# Side-chain substitutions in a minibinder against a fungal DUF866 protein

The target is a fungal DUF866 domain-containing protein, with the sequence: MVRLKLSIKAELENVTNLIPASDDFEYFFQVKCTSCNEVHPKLVSLNRKDEYEVSGGKNAKANFVWRCGLCKRESSAKFDTSVPVKAYTSANEQLQPLLVVECRGLEFTGFDPKGIWKCEGAESGTVFDEVDLSEGEWNDYDDKSALPVGVSKIECEWSRA

The starting design is a helical minibinder of 74 residues: NNMSGEEYEEYLENEKRKRFYIRVILHILDHILGGRYDKARVRRFLEGLNYAQVKPILKIALVILRAYLRATAQ

The two are predicted to dock like this:
Amino acid sequence: MVRLKLSIKAELENVTNLIPASDDFEYFFQVKCTSCNEVHPKLVSLNRKDEYEVSGGKNAKANFVWRCGLCKRESSAKFDTSVPVKAYTSANEQLQPLLVVECRGLEFTGFDPKGIWKCEGAESGTVFDEVDLSEGEWNDYDDKSALPVGVSKIECEWSRA
Amino acid sequence: NNMSGEEYEEYLENEKRKRFYIRVILHILDHILGGRYDKARVRRFLEGLNYAQVKPILKIALVILRAYLRATAQ
């Protein structure tokens, strides 16, 4: 069992506190089996609220249960809910932790930030709660501050927590 | 002339993105020009374009807005 940390960074224009818009946000990850090093050809999706039974007969639950197509080993992942999802700020232009996942038999190697995010005007507090990053960027106009706002160049990194 | 379910879902998503881009373009024009343009005519023109045509127009509008703000900040 390994704890993996997903970190993100992005270029923020006149916004801050970028975070998935809801607790039922669907995360899309690239997954690899640690037994045979097979990278699954499709992104998998995880939701912090969905739970599935894990083999082993002790009421074990996970947010993702997966069987490797080559070695047939069952693997699982569970969000570490003691670590809340963190909002990204533009401080130091560095990767910042977003979330932590406990992994058994698999590791995550990528993240596609599609889905609906939210953020707010950095000085205005104007709420933007329909931020779609599916094409790698989002742009809008902040009526309160009279400034352009945007999110671009989103990057991610998985690392040991 | 039938569109697959996946093609239709992508079309609907792109139409939603187009409407969003048009809103942002018009906000930018309102800021730079105020009432010194025919907003209804510009909206109709943009609505007649497809998503791929509107997207670069938004990019240009943002470049212009950023240049405008730099020029007026001095």

The site is an acidic stretch of the target, running from loop residues D132 and E135 along a strand (E137 to Y141) to D143, with A146, L147, P148 and E13 nearby. From binder helix 1, R17 forms salt bridges with target D132 and E135, F20, R23 and V24 gather around target D140, and H27 and H31 meet target Y141. From helix 3, Y51 and K55 engage target E135, K59 and R66 pair with target E137 and E13 respectively, and L62, L65 and L69 cover target N139, Y141 and P148.

All structures and changes in binding described here are computed from modelled interfaces, not measured. Substitutions are always in the binder, and each mutant is built on and compared with the running best, initially the starting design.

## V24→R and L62→N

It is through V24→R and L62→N that the binder is modified, and its predicted affinity falls. V24 ordinarily rests against target D140, and L62 against target N139. The mutant cannot be placed reliably, but losing two nonpolar contacts may cost more than an arginine near an aspartate can repay.

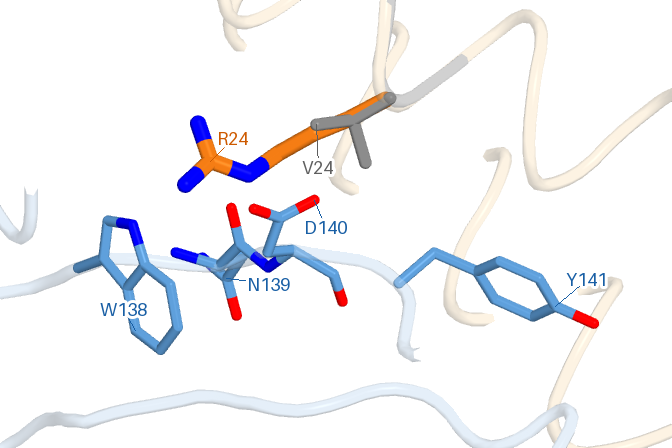
V24→R overlaid on the earlier pose beside target W138 to Y141, with the old side chain gray, the new one orange and target residues blue. The close-ups each come from a single predicted structure, whose polar contacts are dashed; some don't hold up in repeat predictions, and the text doesn't count them.

## E13→V, R17→K, F20→L and R66→E

Swapping in E13→V, R17→K, F20→L and R66→E is expected to leave a weaker binder, with no dependable pose. Removing binder E13 should relieve repulsion from target D132. However, the ring lying on target W138 and D140 disappears, and position 66 takes the same charge as its former partner, target E13.

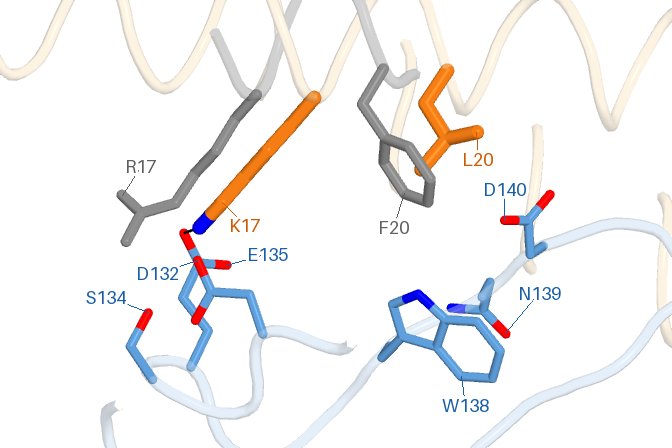
R17→K and F20→L near target D132, E135, W138 and D140.

## R23→K, K55→Y, L62→Y and R66→K

Once R23→K, K55→Y, L62→Y and R66→K are introduced, the modelled interaction weakens sharply and its geometry becomes uncertain. The new lysines conserve charge, but Y55 cannot reproduce the salt bridge to target E135, and Y62 may crowd target N139.

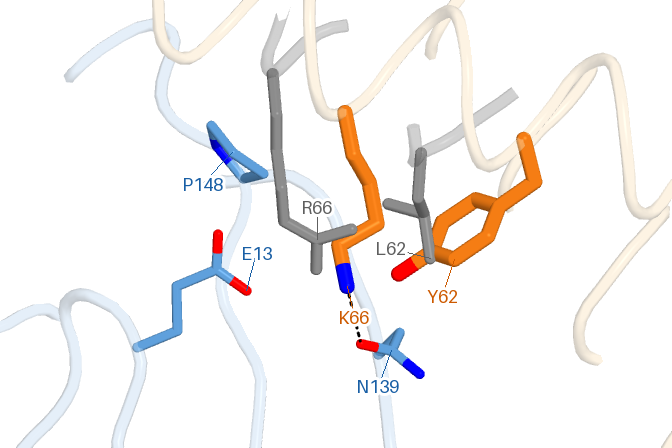
L62→Y and R66→K with target E13, N139 and P148.

## H27→D

After H27→D, the predicted affinity is far lower. The histidine lies against target Y141 and hydrogen-bonds to target D143. No trustworthy structure emerges for the mutant, but the likely fault is that aspartate gives up the ring and brings a negative charge toward another carboxylate.

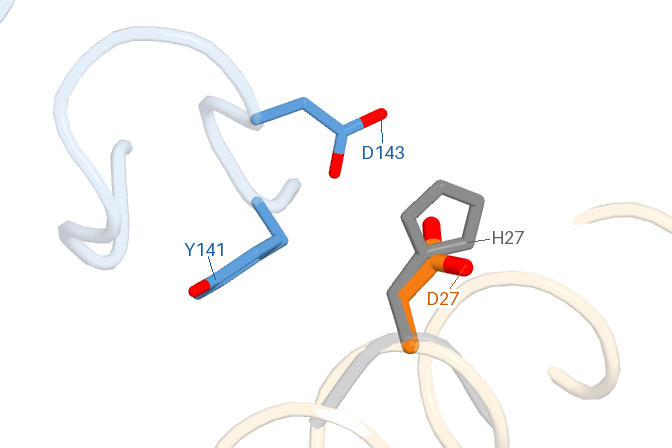
H27→D overlaid on the earlier pose, with target Y141 and D143.

## A52→E and L65→F

The binder is modified through A52→E and L65→F, and its computed affinity falls steeply. A52 has no lasting contact, whereas L65 sits against target Y141 and P148. The new arrangement is unresolved: phenylalanine may be too bulky there, and extra negative charge may suit this acidic site poorly.

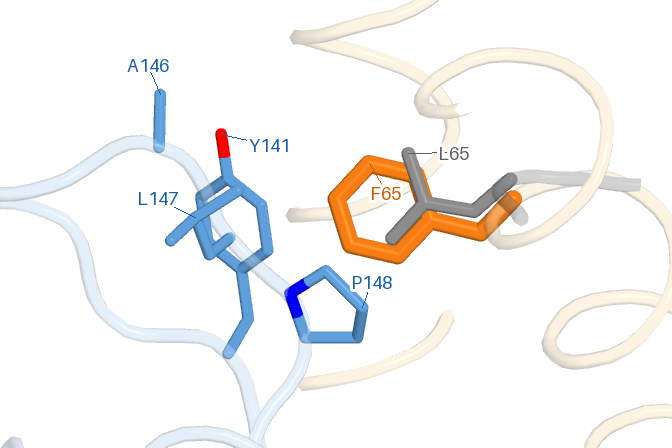
L65→F overlaid on the earlier pose, with target Y141 and A146 to P148.

## R17→L and V24→N

Swapping in R17→L and V24→N is predicted to leave a weaker binder. Leucine forfeits the salt bridges to target D132 and E135, and position 24 moves from target D140 to Y141. Binder I28 and L62 gain packing, but apparently too little to compensate, since F20 also loses target W138 and R23 its bridge to target D140.

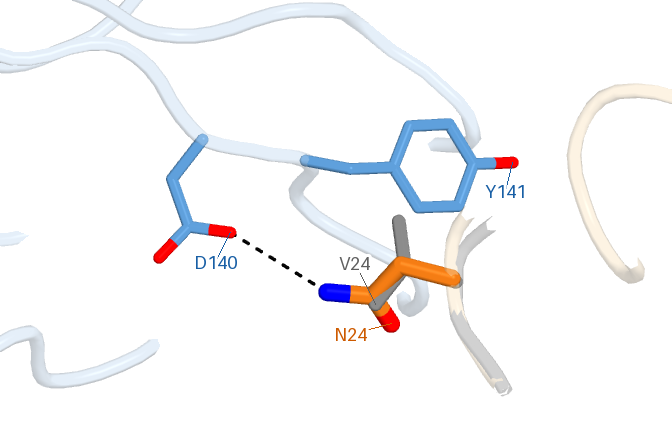
V24→N near target D140 and Y141, with the old binder overlaid on the new pose.

## V24→L, Y51→S, K55→M and K59→L

Once V24→L, Y51→S, K55→M and K59→L are introduced, the predicted interaction weakens greatly, leaving no clear binding mode. The side chain against target D140 grows, while helix 3 loses the tyrosine and lysines that hold target E135 and E137. Leaving those glutamates unpartnered is a plausible cause.

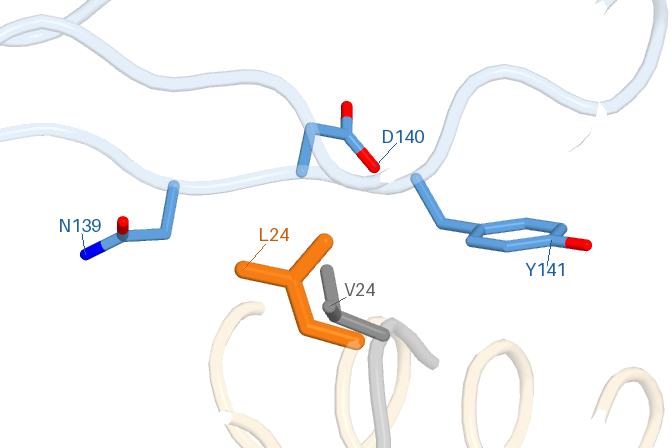
V24→L overlaid on the earlier pose, with target N139, D140 and Y141.

## Y21→T

After Y21→T, the computed affinity is far higher, and this mutant becomes the running best. The tyrosine only grazes target E135, and threonine makes no persistent contact. Elsewhere, H31 gains packing against target A146 and Y51 against target E135, although R17 loses its bridge to that glutamate. Removing a bulky peripheral ring may let both helices settle more favorably.

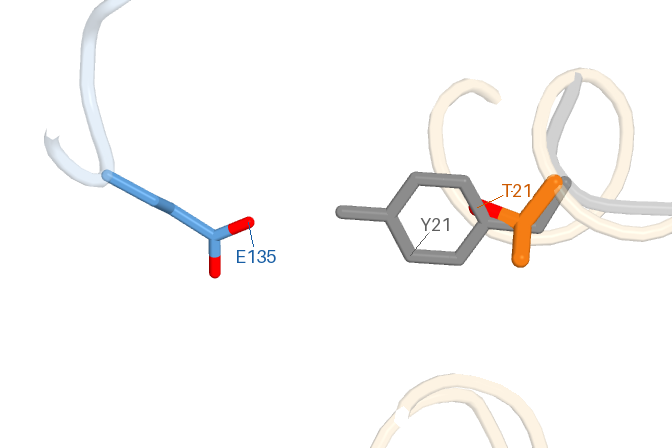
Y21→T beside target E135.

## R17→L, R23→M, K55→N and R66→N

It is through R17→L, R23→M, K55→N and R66→N that the binder, now carrying T21, is modified, and its predicted affinity drops heavily. The replaced residues form salt bridges with target D132, D140, E135 and E13, respectively. The mutant finds no convincing placement, consistent with a need for complementary charge.

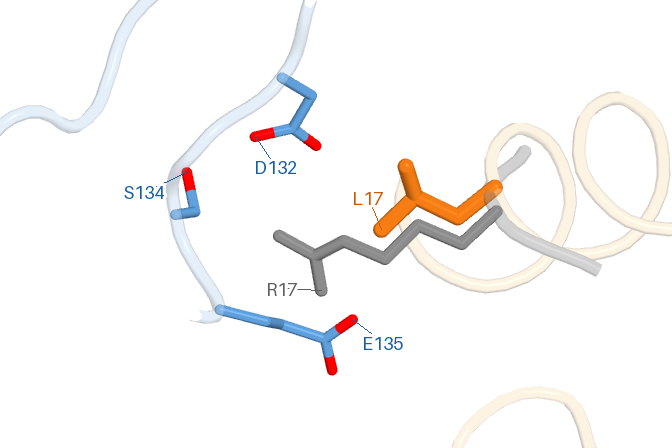
R17→L overlaid on the earlier pose, with target D132, S134 and E135.

## H31→F

Swapping in H31→F is expected to leave a much weaker binder. Phenylalanine still contacts target Y141 and A146 but cannot make histidine's hydrogen bond to the former. Binder I28 gains contact with target Y141, while R23 loses its bridge to target D140. Packing alone seems insufficient at position 31.

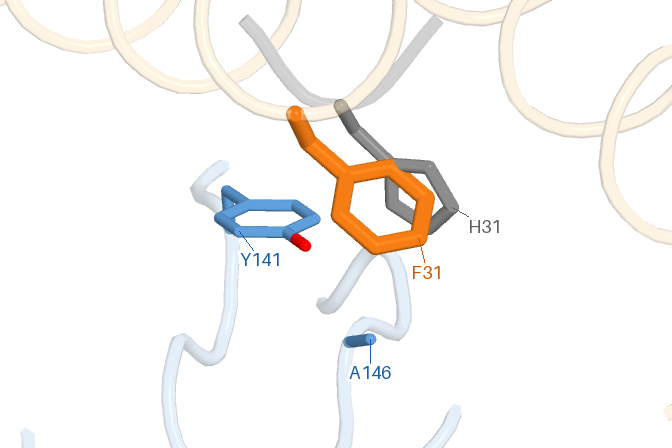
H31→F with target Y141 and A146.

## R17→K, H31→Y, Y51→F and L69→F

Once R17→K, H31→Y, Y51→F and L69→F are introduced, the modelled interaction weakens severely and the pose is in doubt. Though conservative in appearance, these substitutions shorten the partner of target D132, replace the histidine bonded to target Y141, delete the hydroxyl facing target E135 and add bulk at target P148.

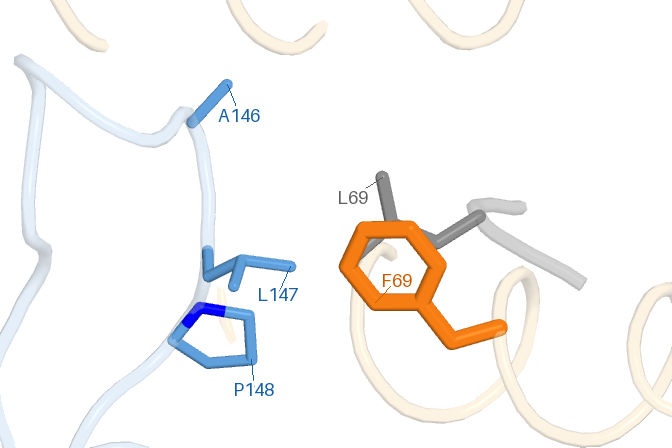
L69→F with target A146, L147 and P148.

## F20→S, R23→H, K59→N and L69→I

After F20→S, R23→H, K59→N and L69→I, the predicted affinity is much lower. The first three positions let go of target W138, D140 and E137, and position 69 shifts from target P148 to L147. H31 also loses target A146, and K55 its bridge to target E135, suggesting a general loosening.

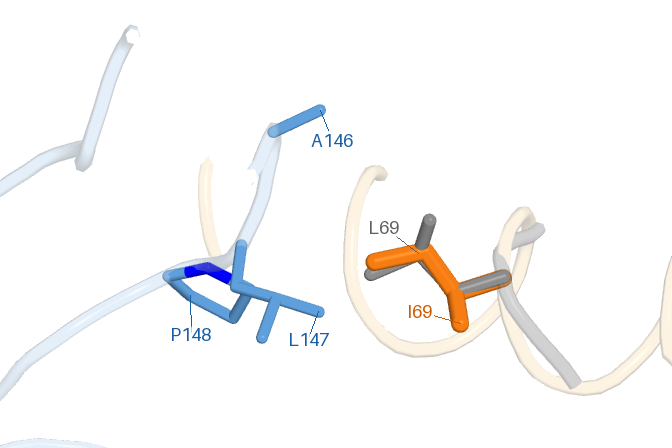
L69→I with target A146, L147 and P148.

## F20→L, L58→K, K59→E and L69→A

The binder is modified through F20→L, L58→K, K59→E and L69→A, and its computed affinity falls sharply. E59 confronts target E137 with like charge where there was a salt bridge. L20 and A69 trade firm packing for glancing contacts, and K58, like the leucine, merely brushes target N139. New packing by binder I28 and R66 does not appear to offset this.

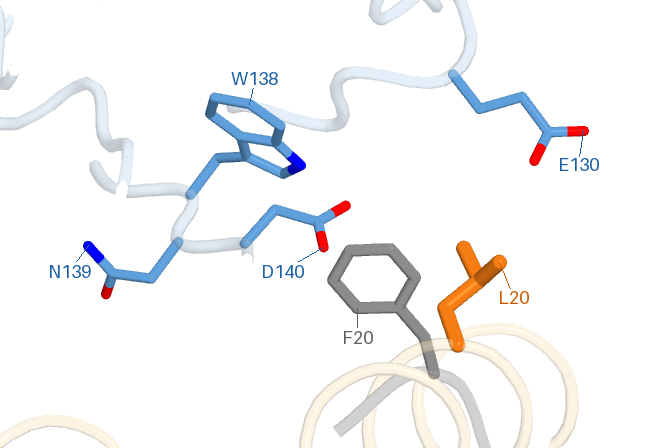
F20→L with target E130 and W138 to D140.

## R17→H and L65→M

Swapping in R17→H and L65→M is predicted to leave a weaker binder. Methionine preserves the contacts with target Y141 and P148, but histidine offers target D132 a hydrogen bond in place of a salt bridge, and K55 loses its bridge to target E135. Poorer charge pairing is a reasonable explanation.

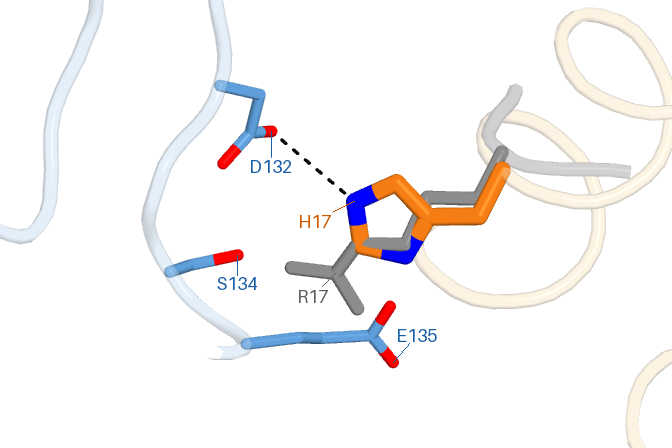
R17→H with target D132, S134 and E135.

## R17→G and L62→Y

Once R17→G and L62→Y are introduced, the computed interaction weakens greatly, and no reliable complex is obtained. Glycine removes the bridge to target D132 and may destabilize helix 1, while tyrosine may not fit where leucine meets target N139.

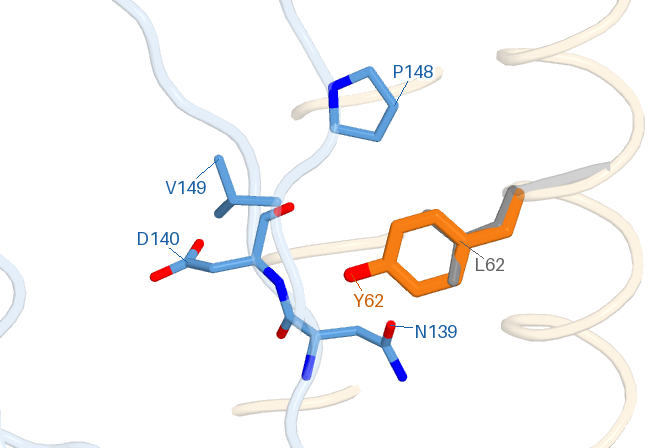
L62→Y overlaid on the earlier pose, with target N139, D140, P148 and V149.

## L69→F

After L69→F alone, the predicted affinity is far lower. Leucine rests on target P148, whereas the phenylalanine mutant cannot be positioned with any certainty. Both side chains are hydrophobic, so size or shape probably accounts for the difference.

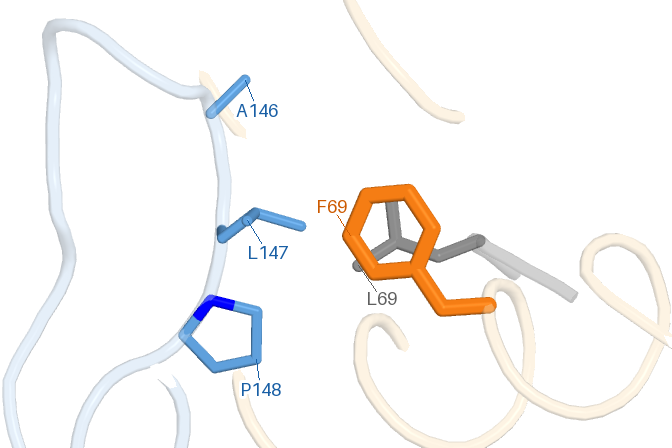
L69→F beside target A146 to P148.

## E15→Q, F20→H, T21→S and K39→E

It is through E15→Q, F20→H, T21→S and K39→E that the binder is modified, and its predicted affinity rises, so all four enter the running best. Histidine gives up phenylalanine's packing against target W138, keeps that against target D140, and hydrogen-bonds to the backbone of target N139. The other positions have no stable contact before or after. The new bond may explain the gain, but no mutant isolates it.

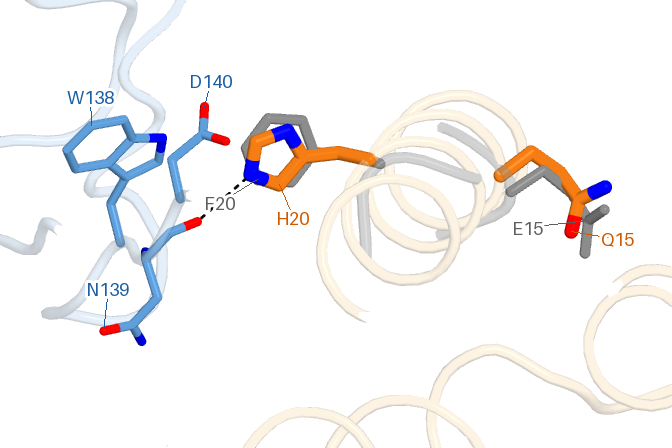
F20→H and E15→Q, with target W138, N139 and D140.

## H27→K and T72→A

Swapping in H27→K and T72→A is expected to leave a stronger binder, and both are carried forward. Lysine stays against target Y141 and replaces the hydrogen bond to target D143 with packing and a salt bridge. Position 72 makes no lasting contact either way. A benefit from positive charge would agree with the H27→D result, although A72 may also contribute.

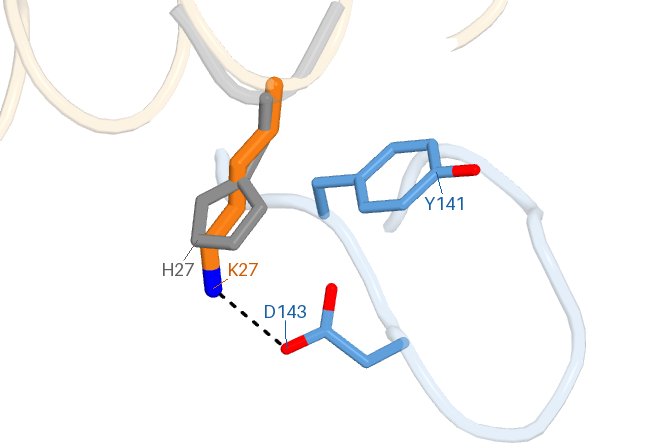
H27→K with target Y141 and D143.

## H20→F, K27→E, E39→K and R44→A

Once H20→F, K27→E, E39→K and R44→A are introduced, the modelled interaction weakens drastically, and the running best stands. The pose is indeterminate, but phenylalanine cannot keep the hydrogen bond to target N139, and E27 would probably repel target D143. Binder E39 and R44, on helix 2, have no regular target contacts to lose.

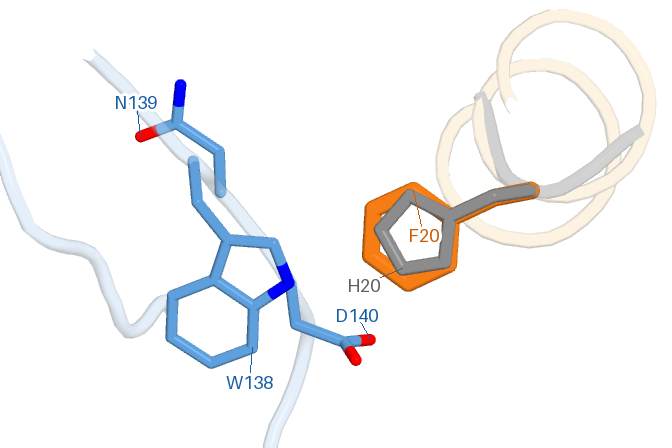
H20→F overlaid on the earlier pose, with target W138, N139 and D140.

## The design with E15→Q, F20→H, Y21→S, H27→K, K39→E and T72→A

The best design overall has a confidently modelled interface and is predicted to bind far better than the start: NNMSGEEYEEYLENQKRKRHSIRVILKILDHILGGRYDEARVRRFLEGLNYAQVKPILKIALVILRAYLRAAAQ

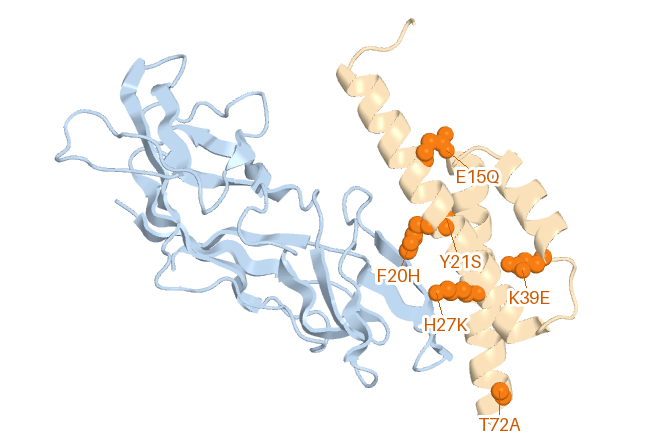
The final complex, with the target pale blue, the binder pale orange and side chains that differ from the start as orange spheres.

The predictions favor a binder that answers this target's carboxylates with long, positive side chains: R17 for target D132, K27 for target D143, K55 for target E135, K59 for target E137 and R66 for target E13. They also favor rings that both pack and hydrogen-bond, with H20 at target N139 and D140, H31 at target Y141, and Y51 at target E135. Moderately sized aliphatic residues, V24, L62, L65 and L69, complete the interface, while position 21 does best with a small side chain such as threonine or serine.

Single substitutions give the clearest guidance on what to avoid: tyrosine at binder position 21, aspartate at 27, and phenylalanine at 31 or 69. The combined mutants argue, less directly, against neutralizing or reversing the positive charges and against reshaping the contacting leucines of helix 3.